# Shaping an antibody interface on a histidine triad protein

The target is a bacterial histidine triad nucleotide-binding protein: MCDCIFCKIVKGDIPSPRLYEDENFIVIRDINPLCKVHDLIITKKHIKSVNEIEKEDEKVFASLFTVAKKIAALENMSESGYRVVVNSGKDSGQAVPHFHAHVLGGEDLKGKLQGM

The starting binder is an antibody Fv: VH: QVQLVQSGGEVKKPGASVKVSCKASGYTSTFYYDSWVRQAPGQGLEWMGWIDPKYGNTNYEQKFQGRVTMTTDTSTGTAYMELRSLTSDDTAVYYCARNPSLVVSSSGGDAGIVWGQGTTVTVSS VL: DIQLTQSPDSLAVSLGERATINCKSSQSLYYSYFNRNFLAWYQQKPGQPPKLLIYWASRRDSGVPDRFSGSGSGTDFTLTISSLQAEDVAVYYCQQHADSPFTFGGGTKVDIK

Structure prediction before any mutation:
Amino acid sequence: MCDCIFCKIVKGDIPSPRLYEDENFIVIRDINPLCKVHDLIITKKHIKSVNEIEKEDEKVFASLFTVAKKIAALENMSESGYRVVVNSGKDSGQAVPHFHAHVLGGEDLKGKLQGM
Amino acid sequence: QVQLVQSGGEVKKPGASVKVSCKASGYTSTFYYDSWVRQAPGQGLEWMGWIDPKYGNTNYEQKFQGRVTMTTDTSTGTAYMELRSLTSDDTAVYYCARNPSLVVSSSGGDAGIVWGQGTTVTVSS
Amino acid sequence: DIQLTQSPDSLAVSLGERATINCKSSQSLYYSYFNRNFLAWYQQKPGQPPKLLIYWASRRDSGVPDRFSGSGSGTDFTLTISSLQAEDVAVYYCQQHADSPFTFGGGTKVDIK
Repeated sequence: MCDCIFCKIVKGDIPSPRLYEDENFIVIRDINPLCKVHDLIITKKHIKSVNEIEKEDEKVFASLFTVAKKIAALENMSESGYRVVVNSGKDSGQAVPHFHAHVLGGEDLKGKLQGM
Repeated sequence: QVQLVQSGGEVKKPGASVKVSCKASGYTSTFYYDSWVRQAPGQGLEWMGWIDPKYGNTNYEQKFQGRVTMTTDTSTGTAYMELRSLTSDDTAVYYCARNPSLVVSSSGGDAGIVWGQGTTVTVSS
Repeated sequence: DIQLTQSPDSLAVSLGERATINCKSSQSLYYSYFNRNFLAWYQQKPGQPPKLLIYWASRRDSGVPDRFSGSGSGTDFTLTISSLQAEDVAVYYCQQHADSPFTFGGGTKVDIK
């Protein structure tokens, strides 16, 4: 396990209330939200990006969108809609080399979030 | 409107245990962590640990590891800190504090940390 | 462990004058993803719990008067009271939330000269 910020949060060296947790993921709220609801689905295993997902990691990601669905329900966005974004690599704007998916919503996002 | 009300002061003998309670009122969020901090007479503040009770995550300062247990009854919103094997060095005011963590803007619930009033624990023979 | 060193240990300031309190961290408290320094300032009056003044090094908590300001980044932080009032007589503590254990500085006692 590395020293990146998400590894520290997964280990509990930095506290953040967990909206959701299972054997593969934690979910926390971003403290710099880009819109009304901005949650982060973070892998417990340190997988640096989409490009570093291996065959044995497929079980980890099998529930990614089920977790996103649960988070959308928690945030009251099931009916209104939401965006799930995964950035991979420098040109996407991935700032932390630890896999995370953004769940965004709570307002109209059409034509917004340039550079996400 | 959010208040943390702690249990009353206690006098204990060396070797005993103490369990301090911290009850929240007016707090509606289910996403928080509780911290415990103590202050010996005439001294500064000393962090003891925190708990995120929803999934059972804890982090205790090393000097208390093995002697402290932090729990939260999520149905009542009451936090507890138990300190075992007391010595006179444990004489202090014990504070609970509830954090929304890394404050989330309009959707994150309470904006800041809330402190309890303190509980005086005196350890004397 | 991250150590926080406050200076001075105490200071006396005339009413209406500026009080300046420093907090130095043994390690950087900055995380680039959040663009935040994980440093808070607390005020504590006798017989009372600590009261949050400043979080993220420079953000005033709700209800904190404008005369309180925080500044600094990385390892060096400052709390400034621009015009000291009688009710500001207290002990002031910095605390870091960047890494466990979440240590406090030793405190700075502020009195009226």

The site runs from the target's helix around Ile5 and Lys8, through the Gly12–Arg18 loop and the strand after it, to Arg29–Asn32. Leu40, Leu74, Ala95 and Val96 lie nearby. Antibody residues carry H: (heavy) or L: (light), target residues have no prefix, and numbering is sequential along each chain.

All structures and binding effects here are computed, not measured. Each candidate is built on, and compared with, the best design so far, called the baseline.

## The light-chain loops and CDR-H2

What happens when H:D110Y, L:F34Y and L:H97F are combined? H:Asp110 has no lasting target contact, and L:His97 grazes Ile14. L:Phe34, in CDR-L1, rests against Ile5, Ile9 and Ile31 and hydrogen-bonds to Asn32 through its backbone.

The trio is predicted to boost binding and becomes the baseline. L:Tyr34 keeps those contacts except Ile9, L:Phe97 brushes Ile14 and Pro15, and H:Tyr110 stays clear. H:Val103 now meets Arg29, so the benefit may be indirect, and no single change can claim it.

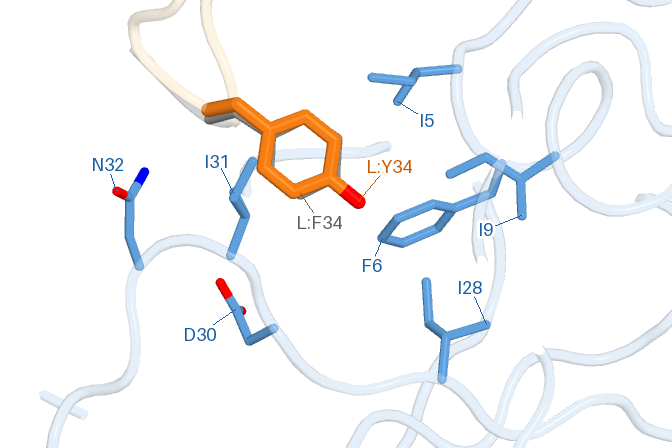
L:F34Y near Ile5, Ile9, Ile31 and Asn32, with the old side chain gray, the new one orange and target residues blue. In every panel, a dashed line is a polar contact in that particular model; the description keeps to bonds found in a majority of the models.

How do H:Y55H, H:N57S and L:Y31L fare together? H:Tyr55 covers Arg18, Tyr20 and Glu21, and both it and H:Asn57 hydrogen-bond to Glu21. L:Tyr31 lies against Ile5 and Ile14 and bonds to Lys8.

This candidate is predicted to diminish binding sharply, and the baseline stands. No reliable pose emerges. Shortening three hydrogen-bonding side chains may loosen two regions at once.

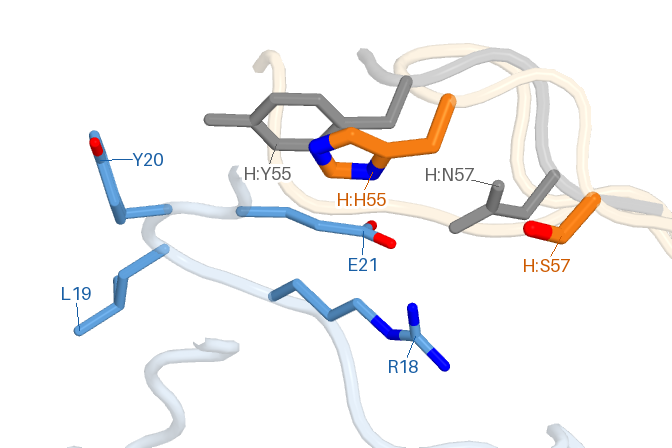
H:Y55H and H:N57S beside Arg18, Tyr20 and Glu21.

What about L:Y33L with L:D99W? L:Tyr33 nestles among Phe6, Leu40, Ala95 and Val96 and hydrogen-bonds to Asp30. L:Asp99, in CDR-L3, forms a salt bridge with Lys8 but sits near the like-charged Asp13.

The pair is predicted to diminish binding greatly and is dropped. The antibody's placement becomes uncertain. Leucine cannot bond to Asp30, nor can tryptophan form a salt bridge, so either could contribute.

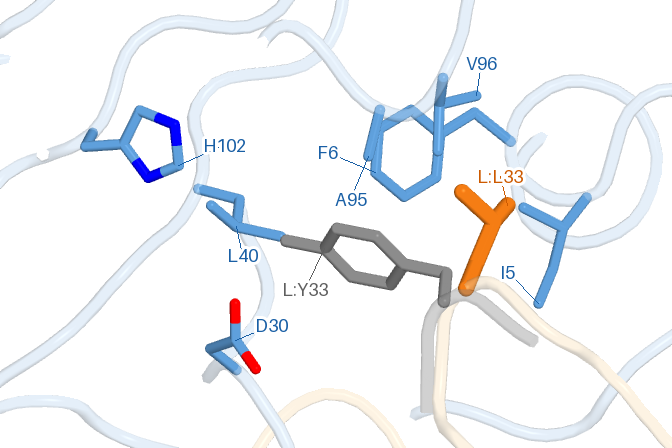
L:Y33L, laid onto the baseline pose, among Phe6, Asp30, Leu40 and Val96.

## Contacts around Pro17, Leu19 and Asp30

What does H:F31V do alone? H:Phe31, in CDR-H1, lies against Leu19 and Leu74.

The change is predicted to diminish binding and is not kept. Valine touches Pro17 and Leu19 but misses Leu74, suggesting that this nonpolar patch needs the ring's reach. H:Val103 also loses Arg29, and L:Tyr33 loses Leu40.

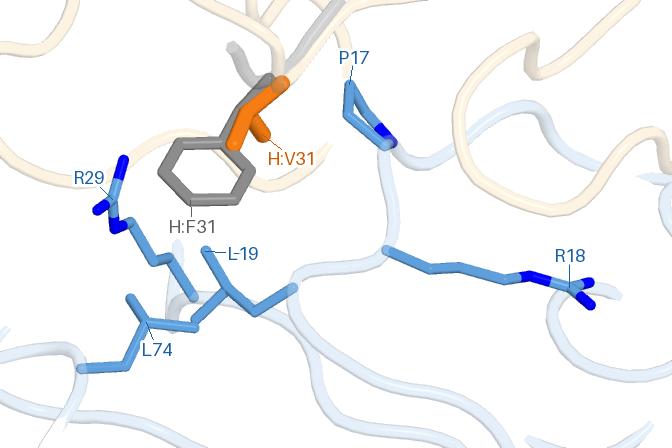
H:F31V near Pro17, Leu19 and Leu74.

How does the interface respond to H:Y33M, L:Y33R and L:D99Q? H:Tyr33 rests on Pro15 and Pro17, L:Tyr33 fills the pocket by Asp30, and L:Asp99 pairs with Lys8.

Together they are predicted to diminish binding severely, so the baseline stays. With no dependable pose, the cause can only be inferred: two rings and a salt bridge go at once.

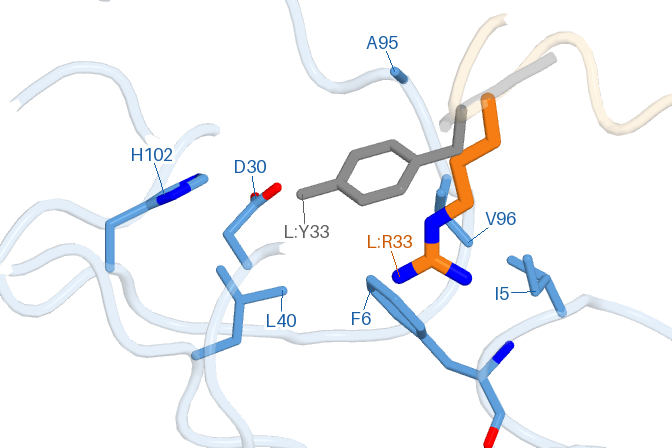
L:Y33R, overlaid on the baseline pose, near Phe6, Asp30 and Val96.

What if L:Y33R is paired with H:S106L instead? H:Ser106, in CDR-H3, makes no persistent contact, while L:Tyr33 has its pocket and its Asp30 bond.

This too is predicted to diminish binding sharply and is discarded. The pose is again unresolved. Arginine could in principle pair with Asp30, but its charge may suit the nonpolar walls poorly. All three candidates replacing L:Tyr33 share this outcome, which implicates it without isolating it.

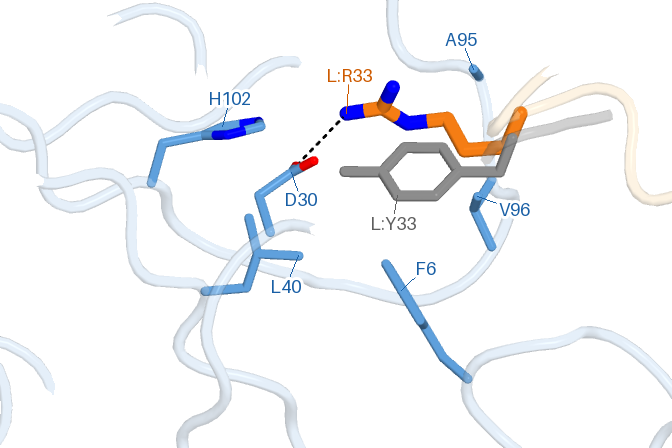
L:Y33R among Phe6, Asp30, Leu40 and Val96.

What does one more carbon do in H:V103L? H:Val103, in CDR-H3, leans on Arg29.

Leucine is predicted to diminish binding, so valine remains. The Arg29 contact persists, leaving the result unexplained by contacts.

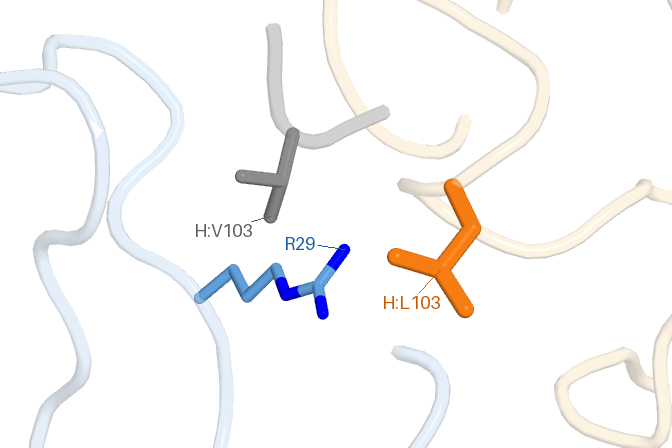
H:V103L beside Arg29, with the old binder laid onto the new pose.

What follows from removing a hydroxyl with H:Y33F? H:Tyr33 sits against Pro15 and Pro17.

The swap is predicted to diminish binding and is set aside. Phenylalanine still meets both prolines, but H:Phe31 loses Leu74, and H:Val104 replaces H:Val103 against Arg29. The hydroxyl may help position neighbouring loops.

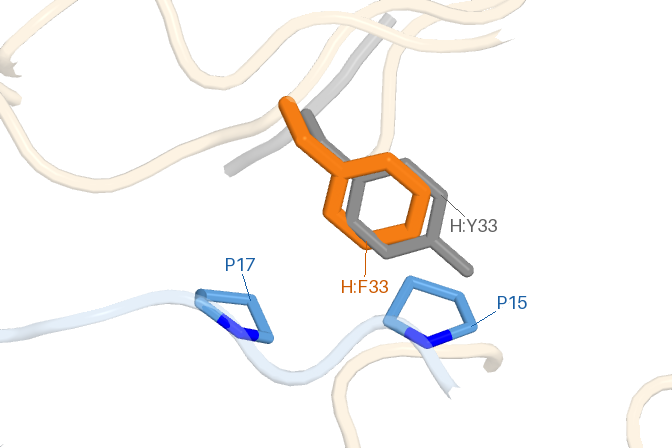
H:Y33F against Pro15 and Pro17.

How does H:Y55M fare? H:Tyr55 spans Arg18, Tyr20 and Glu21, bonding to the Glu21 backbone.

Methionine is predicted to diminish binding, and tyrosine stays. Only the Arg18 contact survives, while H:Phe31 loses Leu74 and H:Lys54 loses a bond to the Leu19 backbone. A flexible chain probably covers this strand less well than a broad ring.

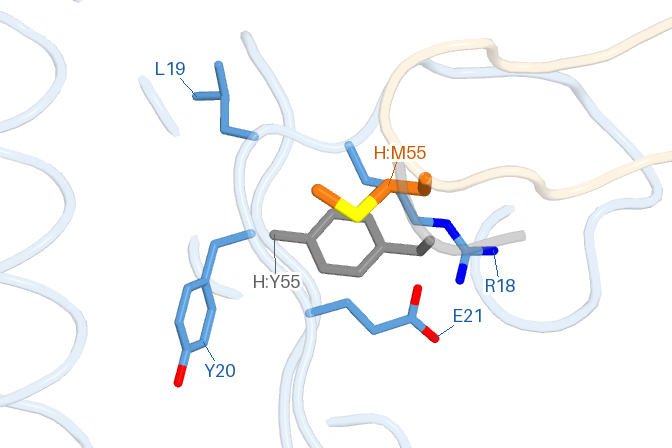
H:Y55M beside Arg18, Tyr20 and Glu21.

## CDR-L3, CDR-H3 and their neighbours

What is the effect of L:F102L? In the baseline, L:Phe102 of CDR-L3 touches Asp13, Ile14 and Pro15.

It is predicted to boost binding and is carried forward. Leucine touches only Pro15, but L:Phe38 now reaches Ile14. The smaller side chain may let the target's loop settle against neighbouring residues.

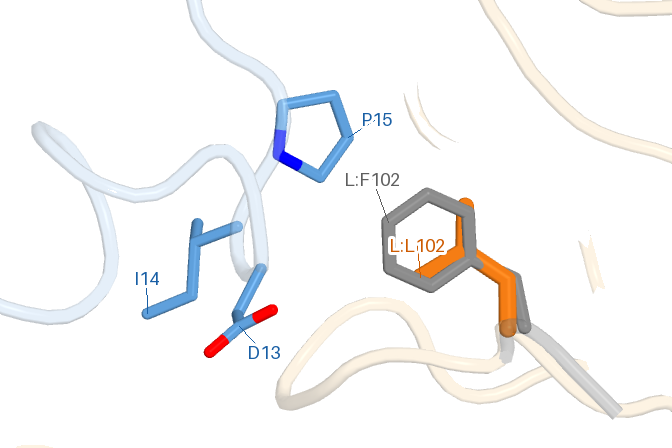
L:F102L next to Asp13, Ile14 and Pro15.

What do H:D52N, H:L102G and H:S105V do together? H:Asp52 hydrogen-bonds to the Arg18 backbone, H:Leu102 skims Ser16, Pro17 and Ile31, and H:Ser105 has no regular partner.

The combination is predicted to diminish binding and is left behind. H:Asn52 touches Arg18 without the bond, and neither other new residue holds a contact. H:Val103 loses Arg29, and L:Tyr33 loses Leu40. Aspartate may be the better acceptor for that backbone, though the CDR-H3 changes could matter equally.

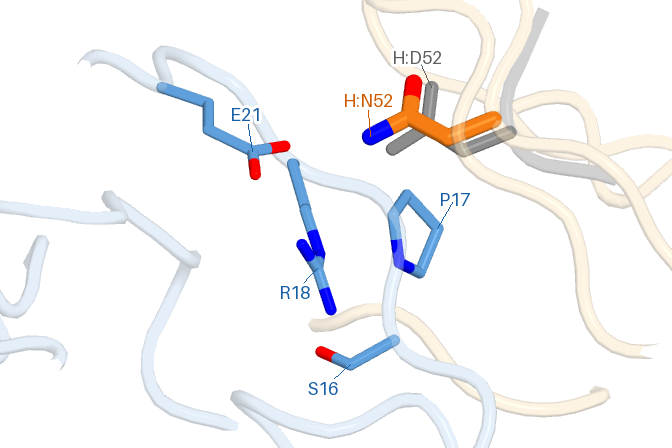
H:D52N near Pro17, Arg18 and Glu21.

What happens when H:V104G removes a side chain? H:Val104 has no consistent target contact.

Glycine is predicted to boost binding and joins the baseline. Its backbone hydrogen-bonds to that of Lys36, which H:Val103 now also touches. H:Phe31 gives up a contact with Arg29, and H:Lys54 its Leu19 bond. Glycine's flexibility probably lets CDR-H3 bend closer.

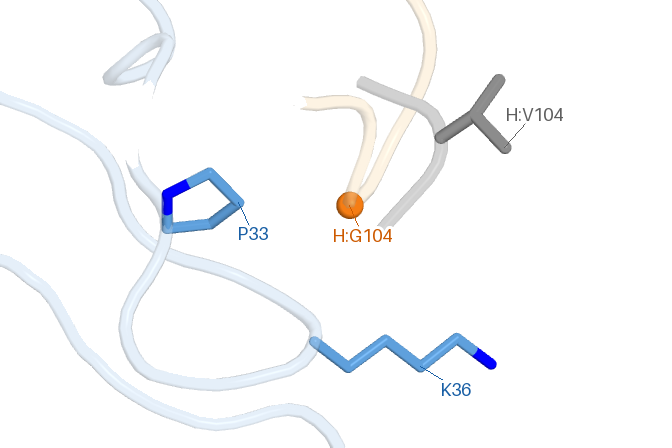
H:V104G near Pro33 and Lys36.

How do the larger side chains of H:N57R, H:G104L and H:S105K fare? H:Asn57 bonds to Glu21, H:Gly104 bonds to Lys36, and H:Ser105 brushes Asp30, Ile31 and Pro33.

They are predicted to diminish binding, leaving the baseline unchanged. H:Arg57 bonds to the Val10 and Lys11 backbones but presses against the like-charged Arg18. H:Leu104 only grazes Arg29, and H:Lys105 finds no partner. H:Lys54 regains its Leu19 bond, but both Lys36 contacts and a bond from H:Ser101 to Arg29 disappear. Repulsion and a stiffer loop are both plausible causes.

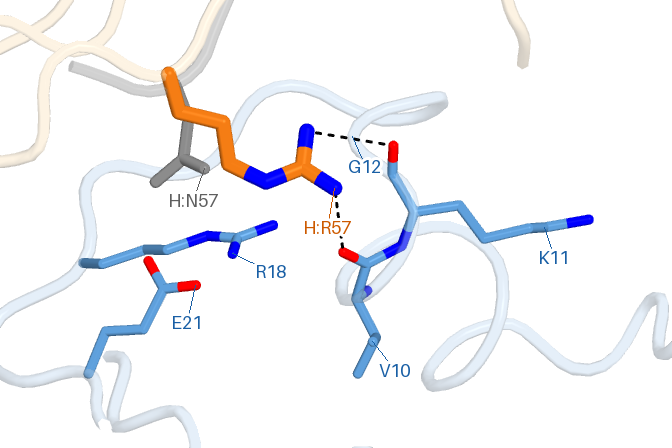
H:N57R near Val10, Lys11, Arg18 and Glu21.

## Around Lys8, Gly12 and Pro17

What comes of H:W50Y with H:G108S? H:Trp50, in CDR-H2, rests on Gly12 and Pro15 and bonds to the Gly12 backbone. H:Gly108 just reaches Ile31.

The pair is predicted to boost binding, and both changes are kept. Tyrosine preserves the tryptophan's contacts, and serine sits more fully against Ile31. The gain comes despite lost hydrogen bonds from H:Tyr55 to Glu21 and from H:Ser101 to Arg29. Closer packing may explain it, but the two changes cannot be separated.

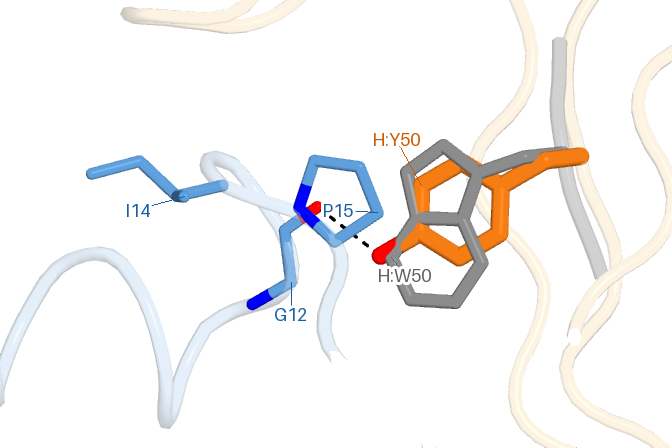
H:W50Y beside Gly12, Ile14 and Pro15.

What does L:D99W do by itself? L:Asp99 still pairs with Lys8, close to Asp13.

It is predicted to diminish binding, so aspartate stays. Tryptophan merely lies against Lys8, although heavy-chain bonds to Glu21, Arg29 and Lys36 return. The salt bridge apparently outweighs any repulsion from Asp13. The drop is smaller than when L:Y33L accompanied it on an earlier baseline, again pointing to L:Tyr33.

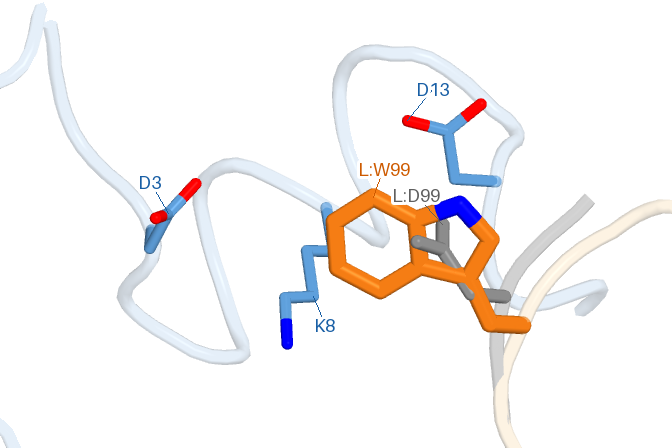
L:D99W near Asp3, Lys8 and Asp13.

Does H:Y32H matter? H:Tyr32, in CDR-H1, makes only glancing contact with Pro17.

It is predicted to leave binding about the same and is not adopted. Histidine touches Pro17 just as lightly, so this peripheral position seems to accept either ring. H:Lys54 meets Leu19, and H:Tyr55 and H:Ser101 regain bonds to Glu21 and Arg29, with no clear benefit.

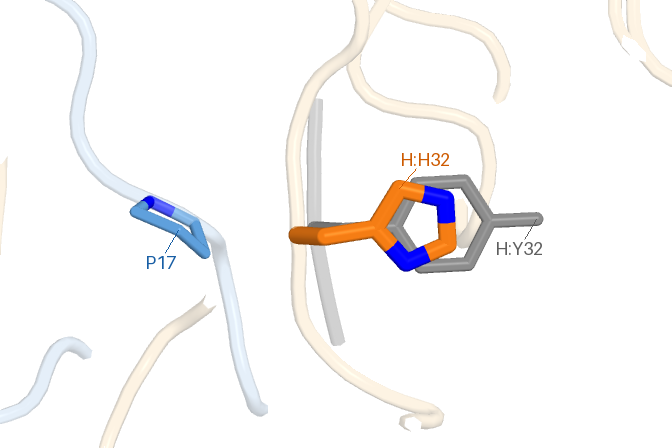
H:Y32H beside Pro17.

## What this target wants from a binder

The best design carries H:W50Y, H:V104G, H:G108S, H:D110Y, L:F34Y, L:H97F and L:F102L: VH: QVQLVQSGGEVKKPGASVKVSCKASGYTSTFYYDSWVRQAPGQGLEWMGYIDPKYGNTNYEQKFQGRVTMTTDTSTGTAYMELRSLTSDDTAVYYCARNPSLVGSSSSGYAGIVWGQGTTVTVSS VL: DIQLTQSPDSLAVSLGERATINCKSSQSLYYSYYNRNFLAWYQQKPGQPPKLLIYWASRRDSGVPDRFSGSGSGTDFTLTISSLQAEDVAVYYCQQFADSPLTFGGGTKVDIK

It is predicted to bind far better than the start, with a confidently modelled interface.

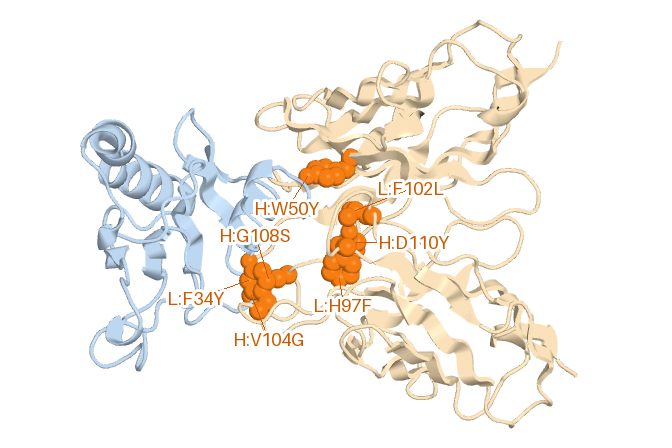
The whole final complex, with the target pale blue, the binder pale orange and side chains that differ from the start as orange spheres.

The predictions favor aromatic rings on the target's nonpolar patches: H:Phe31 at Leu19 and Leu74, H:Tyr33 on the two prolines, and H:Tyr55 along Tyr20 and Glu21. Evidence from combined changes also supports L:Tyr33 in the Asp30 pocket, L:Tyr31 by Ile5 and H:Tyr50 at Gly12.

Among polar contacts, they favor an acid at L:99 opposite Lys8 and, less certainly, H:Asp52 and H:Asn57 as hydrogen-bond partners for Arg18 and Glu21.

Elsewhere they favor compact residues: leucine at L:102, valine at H:103 and glycine at H:104, although the glycine's Lys36 bond is not retained in the final model. They argue against removing the central tyrosines, breaking the Lys8 salt bridge or adding bulk at H:103 and H:104, and more tentatively against placing a positive charge beside Arg18.